# Side-chain replacements in a minibinder against a RidA family protein

The target was a RidA family protein from Actinoplanes.

Target sequence: MIEKFNPATVHEPPGYSHVTISSAGRLAHLAGQCPLDLDGKVVGEPGDFDAQTDQVIANCLAVLAAAGAEPGDVVRSVIYVVSSETAVLASVWDRLNASPLAPAFGTASTLLGVAALGFGGQLVEIDLTAALA

Starting minibinder: GNVDLRGLRLRVIAVLRAVDDDGEPLPAVVYYDVDRKDFIVYYDGDFYRFDEDEAYDFLYENVLKYIDR

Here is the predicted structure of the unmutated complex.
């Protein structure tokens, strides 16, 4: 059972939850998922946030499934975006929430801009923790 | 679903975004299995394995027709 709630003493979050509580005895901790294809190459043309976001979505779904989890089992998410512009962060957030991975972001979530990620040209990375049955 | 993804080599083809007539999301992900040369579709919380024609028919009936309208 996963409990999500927003205390009335804190602002209403736009789409995420302030708190997620899990009673699961097992957790799946995913490595930060990167926009790499099967050949280990960052997808898309340089600066293509949309192509990279879509690759990360698909990679997250596949890794969750391999761990025995669905997006709705996610209890914590962190979204890293290479940008100092909040409009770019919002665009990535909106694309995630329009995707099959969207239930992962109704949880306790952090969205932040960073100066760089680990692979050359990488613009997006997502950490997920999921509660297993 | 019934598809075990462990050990599969999958290439991401598309992340699809549609909305039904009630405004509810109909997103899907399409993967190509490079070894079997067929497709895996994630839709409505499940993974399905299809050949090319089956994948197109499934995607059209559940997702693509809402994009093309």
């Amino acid at each position: 059972m996963i409990e999500k709630f927003n205390p009335a003493t804190v602002h209403e979050p736009p789409g995420y939850s302030h708190v997620t509580i899990s009673s699961a005895g097992r957790l799946a901790h995913l490595a930060g998922q990167c926009p790499l294809d099967l050949d280990g190459k960052v997808v898309g043309e340089p600066g293509d946030f949309d192509a990279q976001t879509d690759q990360v979505i698909a990679n997250c779904l596949a890794v969750l499934a391999a761990a025995g989890a669905e997006p709705g089992d996610v209890v914590r998410s962190v979204i890293y975006v290479v940008s100092s512009e909040t409009a770019v962060l919002a665009s990535v957030w909106d694309r995630l929430n329009a995707s099959p991975l969207a239930p992962a972001f109704g949880t306790a979530s952090t969205l932040l801009g960073v100066a760089a990620l680990g692979f050359g040209g990488q613009l997006v990375e997502i950490d997920l923790t999921a509660a297993l049955a | 679903g019934n598809v075990d993804l462990r050990g599969l080599r999958l290439r991401v083809i598309a992340v699809l975004r549609a909305v039904d007539d009630d405004g509810e999301p109909l997103p899907a992900v399409v993967y190509y299995d490079v070894d079997r040369k067929d497709f895996i579709v994630y839709y409505d919380g499940d993974f399905y394995r299809f050949d090319e024609d089956e994948a197109y028919d499934f995607l059209y009936e559940n997702v693509l027709k809402y994009i093309d309208r």

All structures and effects on binding described here are computed predictions, not measurements, and may be mistaken.

## Round 1: R6→G

The binder's R6, in a loop, rested against A66 on a target helix. With glycine in its place, the design ranked about the same, and the starting sequence remained the baseline. G6 kept no lasting contact with the target, which suggests that the arginine had contributed little.

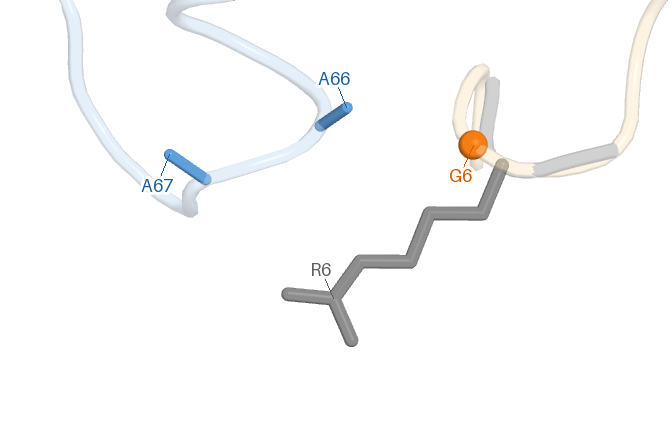
R6→G is shown near target A66 and A67, with the old side chain in gray, the new one in orange and the target's residues in blue. Each close-up shows one of several predicted models, with close polar atoms joined by dashes; the description keeps to bonds found in a majority of the models.

## Round 2: R9→W + L10→Q

The binder's loop residue R9 lay against target L38, which L10, on the first strand, only grazed. The double replacement ranked far worse and was dropped. The complex could not be modelled with confidence. A bulky indole and the loss of a nonpolar strand residue were both plausible causes, and the round could not separate them.

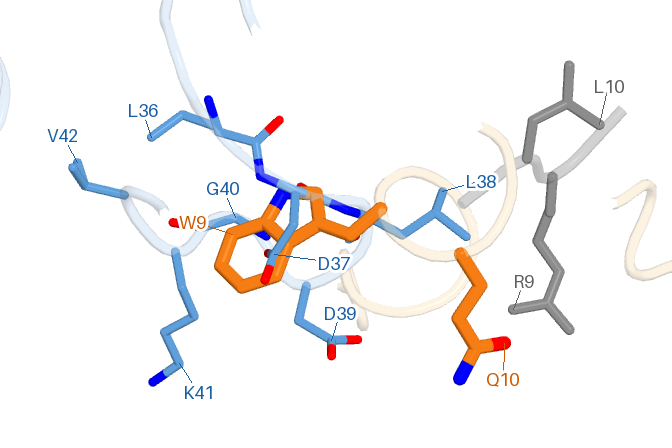
R9→W + L10→Q is laid onto the earlier design's pose, beside target D37, L38 and D39.

## Round 3: V15→G

On the binder's first strand, V15 leaned against target D54. Replacing it alone produced a design that ranked far worse, with no reliable placement on the target. Valine favors strands, whereas glycine makes them flexible and offers no side chain for packing, so the replacement may have cost both shape and contact. V15 stayed.

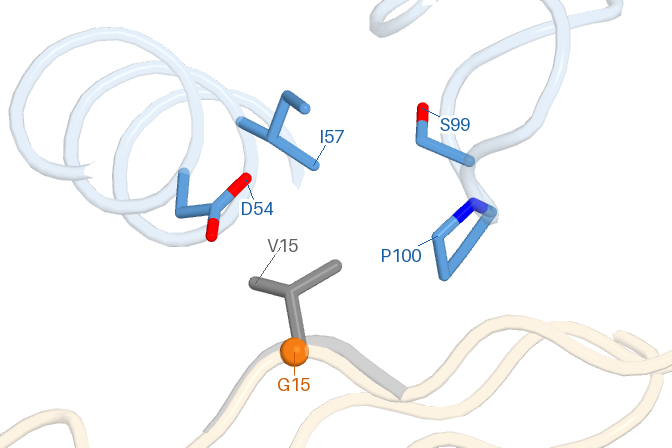
V15→G is shown with target D54, I57, S99 and P100.

## Round 4: A28→L + F47→V

The binder's A28, on the second strand, brushed target P100, while F47, on the fourth, covered target A65. This pair ranked far worse than the baseline and was discarded. No dependable binding arrangement emerged. Valine may have been too short to replace the ring, or leucine too large for the alanine's space.

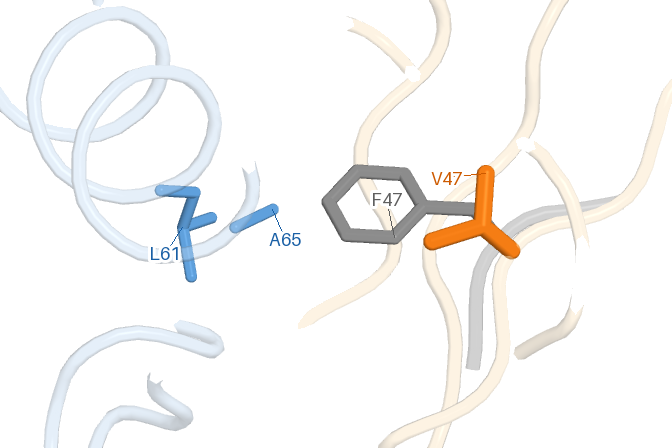
F47→V is laid onto the earlier design's pose, next to target L61 and A65.

## Round 5: R17→Y

R17, on the binder's first strand, formed a salt bridge with target D54 and touched target R95 and A98. It also hydrogen-bonded to the backbone of R95, with the two positive charges close together. The tyrosine variant ranked far better and became the baseline.

Y17 hydrogen-bonded to both D54 and R95, and its ring lay against those two residues, A98 and S99. A neutral hydroxyl can donate and accept hydrogen bonds, which suits a site holding an acid and a base. Relief of the repulsion, together with broader packing, probably outweighed the lost salt bridge.

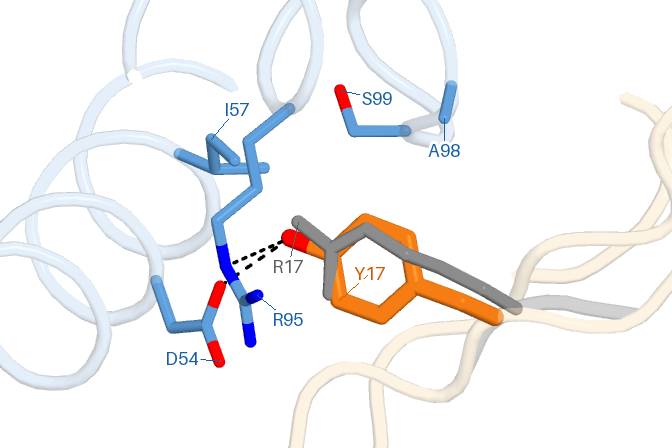
R17→Y is shown among target D54, I57, R95, A98 and S99.

## Round 6: Y17→W + F47→Y

The binder's Y17 linked target D54 and R95, and F47 now touched target L61 as well as A65. Enlarging both aromatic residues gave a design that ranked far worse, so neither replacement was kept. Its position on the target was uncertain. Tryptophan lacks the hydroxyl that seemed useful at 17, while tyrosine brought one to a nonpolar patch at 47; either could have been responsible.

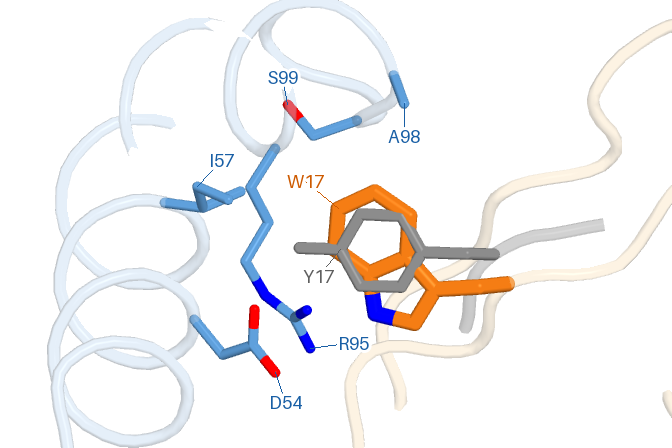
Y17→W is shown with target D54, R95, A98 and S99.

## Round 7: Y31→H + F47→M

Y31, on the binder's second strand, sat against target A58 and hydrogen-bonded to its backbone, while F47 spanned target L61 and A65. The variant ranked far worse, leaving the baseline unchanged.

H31 hardly reached A58, and M47 retained only A65. The binder's Y42 picked up target P71, but its R6 lost a hydrogen bond to the backbone of target A66. Thinner coverage of the target helix at both replaced positions was the likely cost.

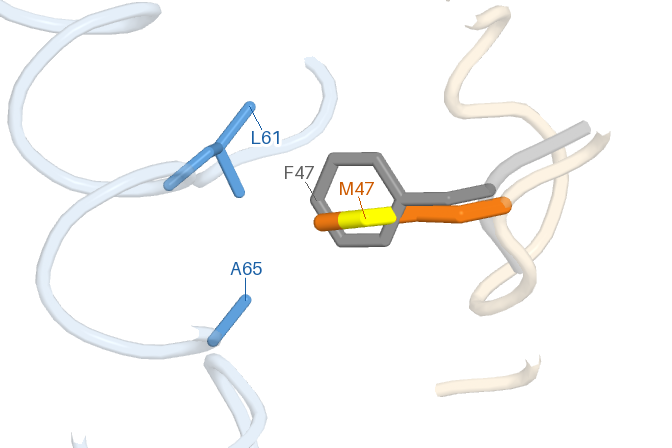
F47→M is shown beside target L61 and A65.

## Round 8: L10→F + P27→S

The binder's L10 made only glancing contact with target L38, and P27, on the second strand, lay against the target's loop residues S99 and P100. Together the replacements ranked better, and both entered the baseline.

F10 reached target A62, and the binder's L5 gained contact with A66 on the same helix. S27 preserved the proline's contacts and added a hydrogen bond to the backbone of target A98. A ring can cover the low surface left by an alanine, and serine frees the backbone amide that proline blocks, so either might have helped.

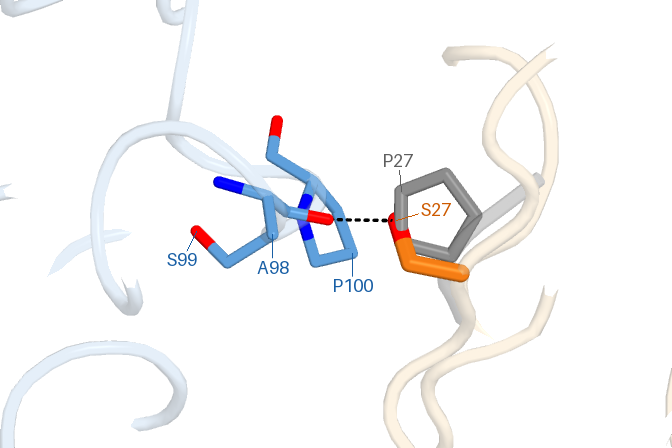
P27→S is shown against target A98, S99 and P100.

## Round 9: L5→Q

L5, in a binder loop, covered target A65 and A66. Glutamine ranked worse here and was not adopted. Q5 touched the same two alanines, so the difference probably lay in chemistry: their methyl groups suit a hydrocarbon partner and offer an amide no compensation for shedding water.

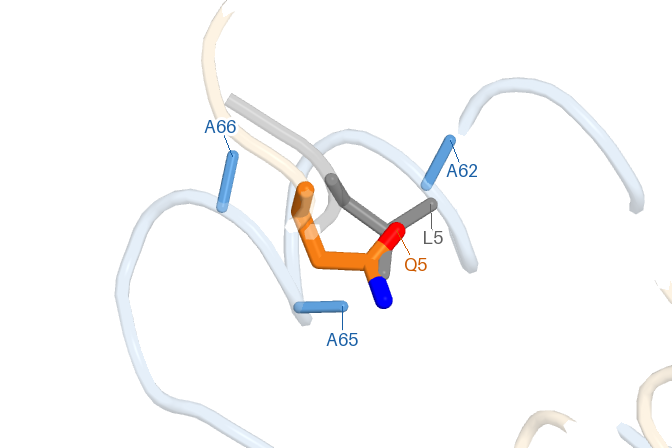
L5→Q is shown near target A62, A65 and A66.

## Round 10: L5→I + I13→P

The binder's L5 rested on target A65 and A66, whereas I13, on the first strand, had no persistent target contact. The combination ranked far worse and was set aside. No convincing complex was predicted. Proline can interrupt the hydrogen bonding of a sheet even away from the interface, although the altered branching at position 5 could also have mattered.

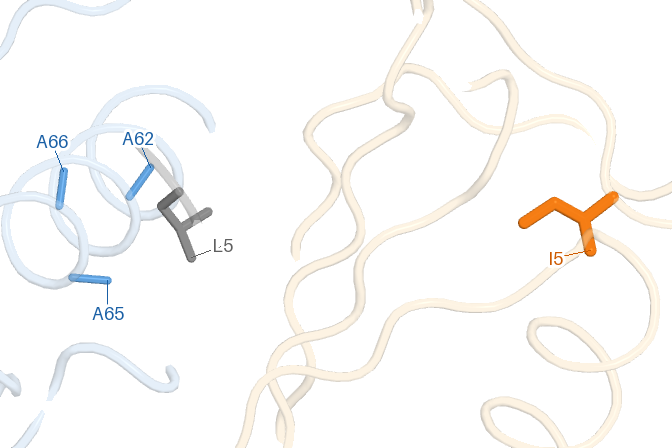
L5→I is laid onto the earlier design's pose, by target A62, A65 and A66.

## Round 11: R11→W

R11, on the binder's first strand, made a salt bridge with D39 in a target loop. Tryptophan left the ranking essentially unchanged, and the baseline kept its arginine. W11 spread over target D37, L38 and D39. The added surface contact may have offset the lost charge pair, or this loop may have contributed little with either partner.

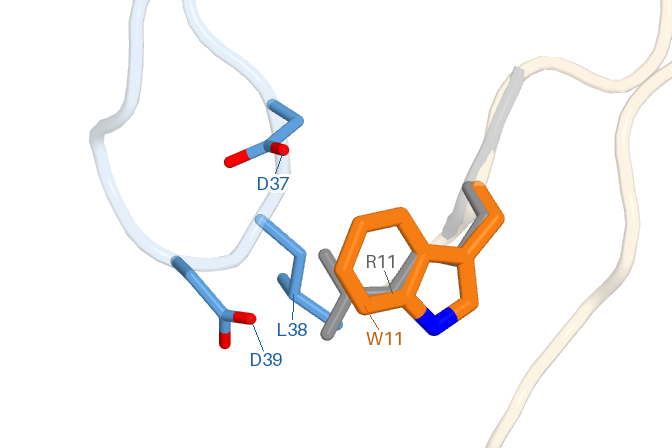
R11→W is shown alongside target D37, L38 and D39.

## Round 12: Y42→V

From the binder's third strand, Y42 reached both target L61 and P100. The design ranked worse with valine, so tyrosine was retained.

V42 scarcely met either residue. Elsewhere, the binder's L5 lost target A66 and its F47 lost target L61. The large ring appeared to fill the space between the target's helix and loop, and perhaps to steady neighboring contacts.

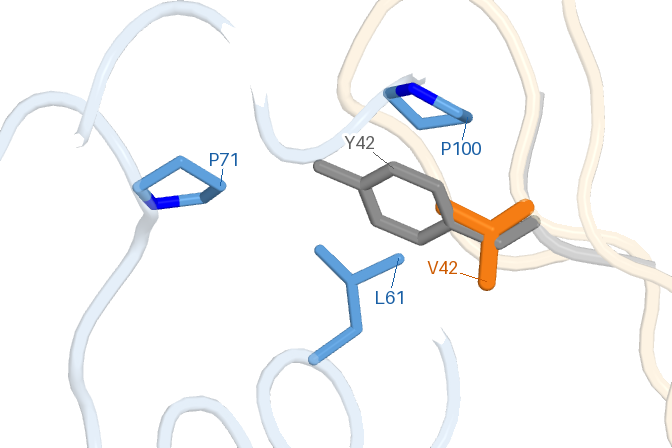
Y42→V is shown with target L61, P71 and P100.

## Round 13: Y31→K

The binder's Y31 supplied packing and a hydrogen bond to the backbone at target A58. Lysine ranked far worse and was rejected. The variant could not be placed confidently on the target. Although lysine can donate hydrogen bonds, its charge and flexibility probably made it a poor substitute for a flat ring on this largely nonpolar helix face.

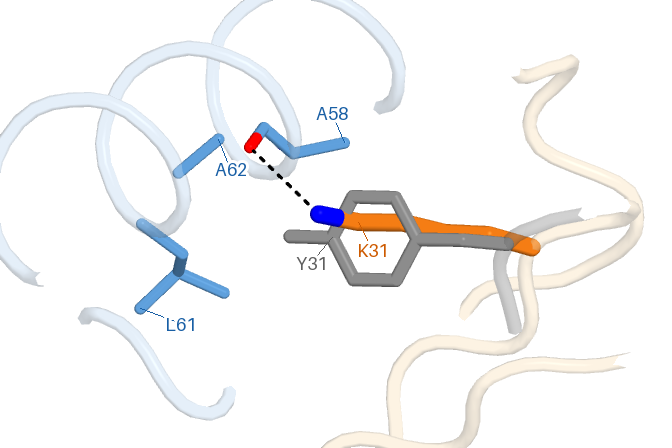
Y31→K is shown near target A58, L61 and A62.

## Round 14: F10→L + S27→M

The binder's F10 touched target A62, while S27 bonded to the backbone of target A98 and lay against S99 and P100. Against the baseline this pair ranked far worse, and it went no further.

L10 again only skimmed target L38, and M27 kept the loop contacts without the hydrogen bond. The binder's Y31 gained target A62, but Y17 lost its bond to R95 and its contact with A98, and V29 lost L61. Removal of the ring or crowding by methionine may have shifted the interface.

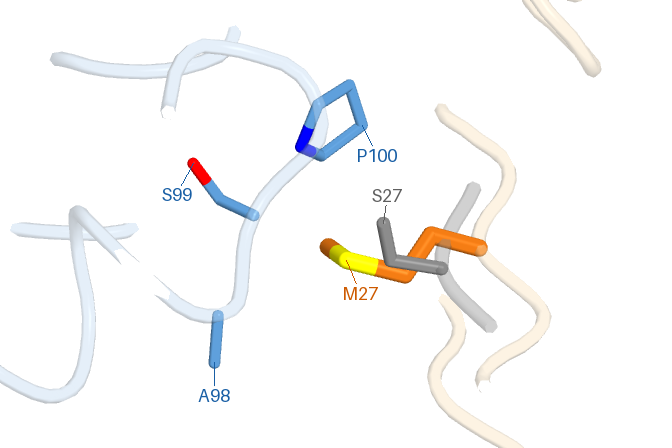
S27→M is shown beside target A98, S99 and P100.

## Round 15: S27→A

Here the binder's S27, with its bond to target A98 and its contacts with S99 and P100, was replaced alone. The two designs ranked about equally, and serine stayed. A27 still touched S99 and P100 but made no hydrogen bond. That bond therefore seemed dispensable when the side chain was small, and its loss alone was unlikely to explain round 14.

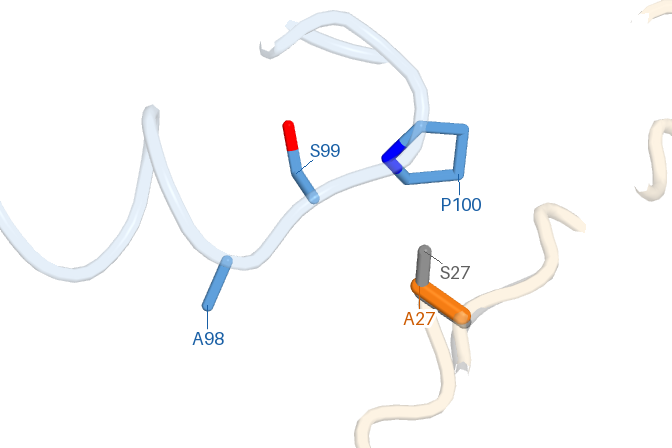
S27→A is shown next to target A98, S99 and P100.

## Round 16: R11→W + V29→A

The binder's R11 paired with target D39, and V29, on the second strand, nestled against target A58, L61 and P100. The ranking showed no real change, and the baseline stood.

W11 again covered target D37, L38 and D39, while A29 kept only faint contact with L61 and P100. Since R11→W alone had been neutral, the smaller residue at 29 appeared tolerable, at least in this pairing. The contacts did not explain why.

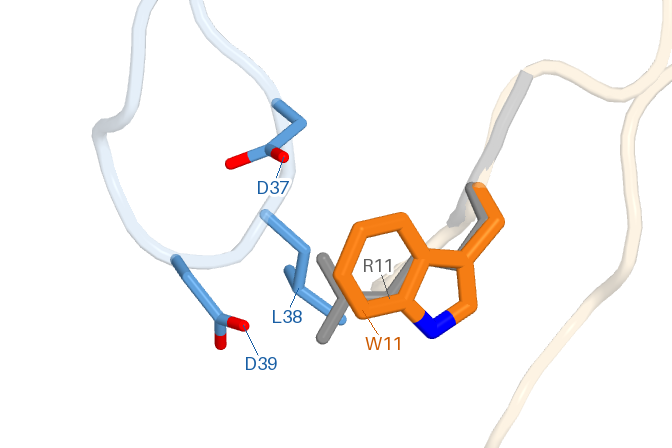
R11→W is shown with target D37, L38 and D39.

## Round 17: V12→P

V12, on the binder's first strand, fitted against target Q55 and A58. The proline variant ranked far worse and was abandoned. P12 held no stable contact with the target, and the binder's L5 lost target A66. Proline's constrained backbone probably distorted the strand that had presented valine to the helix.

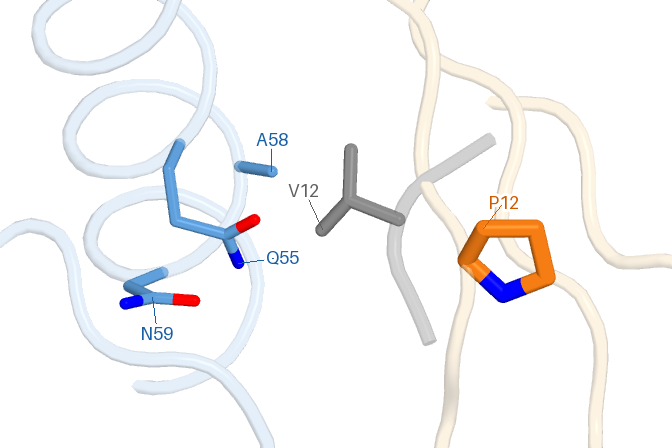
V12→P is shown by target Q55, A58 and N59.

## Round 18: Y31→V + F47→I

The binder's Y31 engaged target A58, and F47 lay across target L61 and A65. With branched aliphatic residues at both positions, the design ranked worse and was not carried forward.

V31 and I47 only just reached A58 and A65, respectively. The binder's F10 gained target A58 and N59, but V12 lost Q55 and A58, and L5 lost A66. Nonpolar character alone seemed insufficient without the reach of the rings, though their separate contributions remained unresolved.

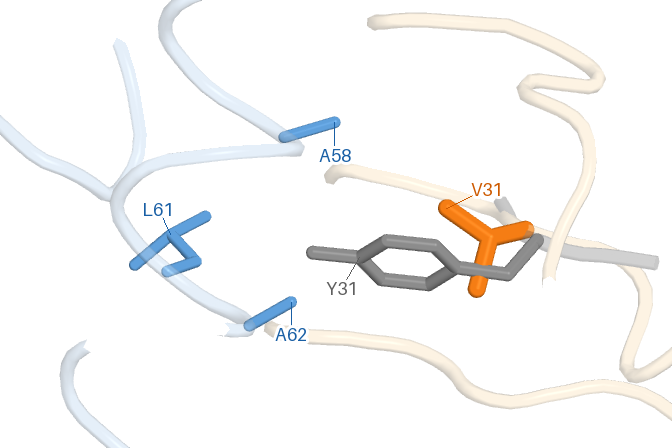
Y31→V is shown near target A58, L61 and A62.

## Round 19: Y17→R + S27→W

The binder's Y17 hydrogen-bonded to target D54 and R95, and S27 met the target from A98 to P100. This variant ranked worse, so the baseline held.

R17 restored the salt bridge with D54 along with the like-charge approach to R95. W27 kept the bond to the A98 backbone and lay against A98, S99 and P100, while the binder's Y31 gained target A62. Round 5 made the arginine the likelier cause, but the tryptophan's effect was not isolated.

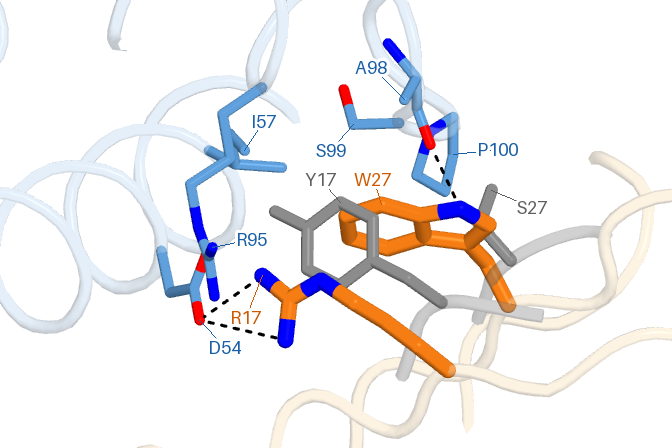
Y17→R + S27→W is shown with target D54, R95, A98, S99 and P100.

## The resulting design

The best design was the baseline established in round 8, carrying L10→F + R17→Y + P27→S. It ranked far better than the starting minibinder, and its interface was predicted with confidence.

Final sequence: GNVDLRGLRFRVIAVLYAVDDDGEPLSAVVYYDVDRKDFIVYYDGDFYRFDEDEAYDFLYENVLKYIDR

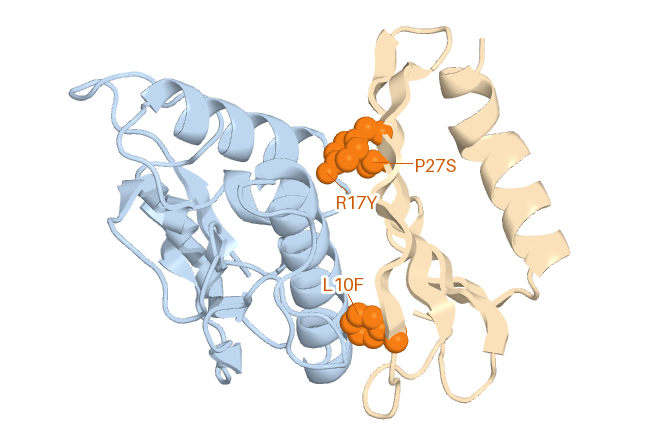
The whole final complex is shown with the target in pale blue, the binder in pale orange and the side chains that differ from the start as orange spheres.

## What the predictions favored

Between target D54 and R95, the predictions favored a neutral aromatic residue able to hydrogen-bond to both: tyrosine at binder position 17. Along the target helix from A58 to A66, they favored nonpolar coverage with enough reach. Single replacements supported the binder's L5, Y31 and Y42, while evidence for F10 and F47 came only from paired replacements. On the first strand, V12 and V15 provided compact contacts with the start of that helix face.

There was more freedom elsewhere in the binder. Position 27 accepted serine or alanine, position 11 arginine or tryptophan, and position 6 glycine; alanine at 29 was tolerated alongside W11.

The predictions argued against a positive charge beside target R95, a polar amide over target A65 and A66, lysine at binder position 31, a short side chain at 42, and proline or glycine in place of the first strand's contacting valines.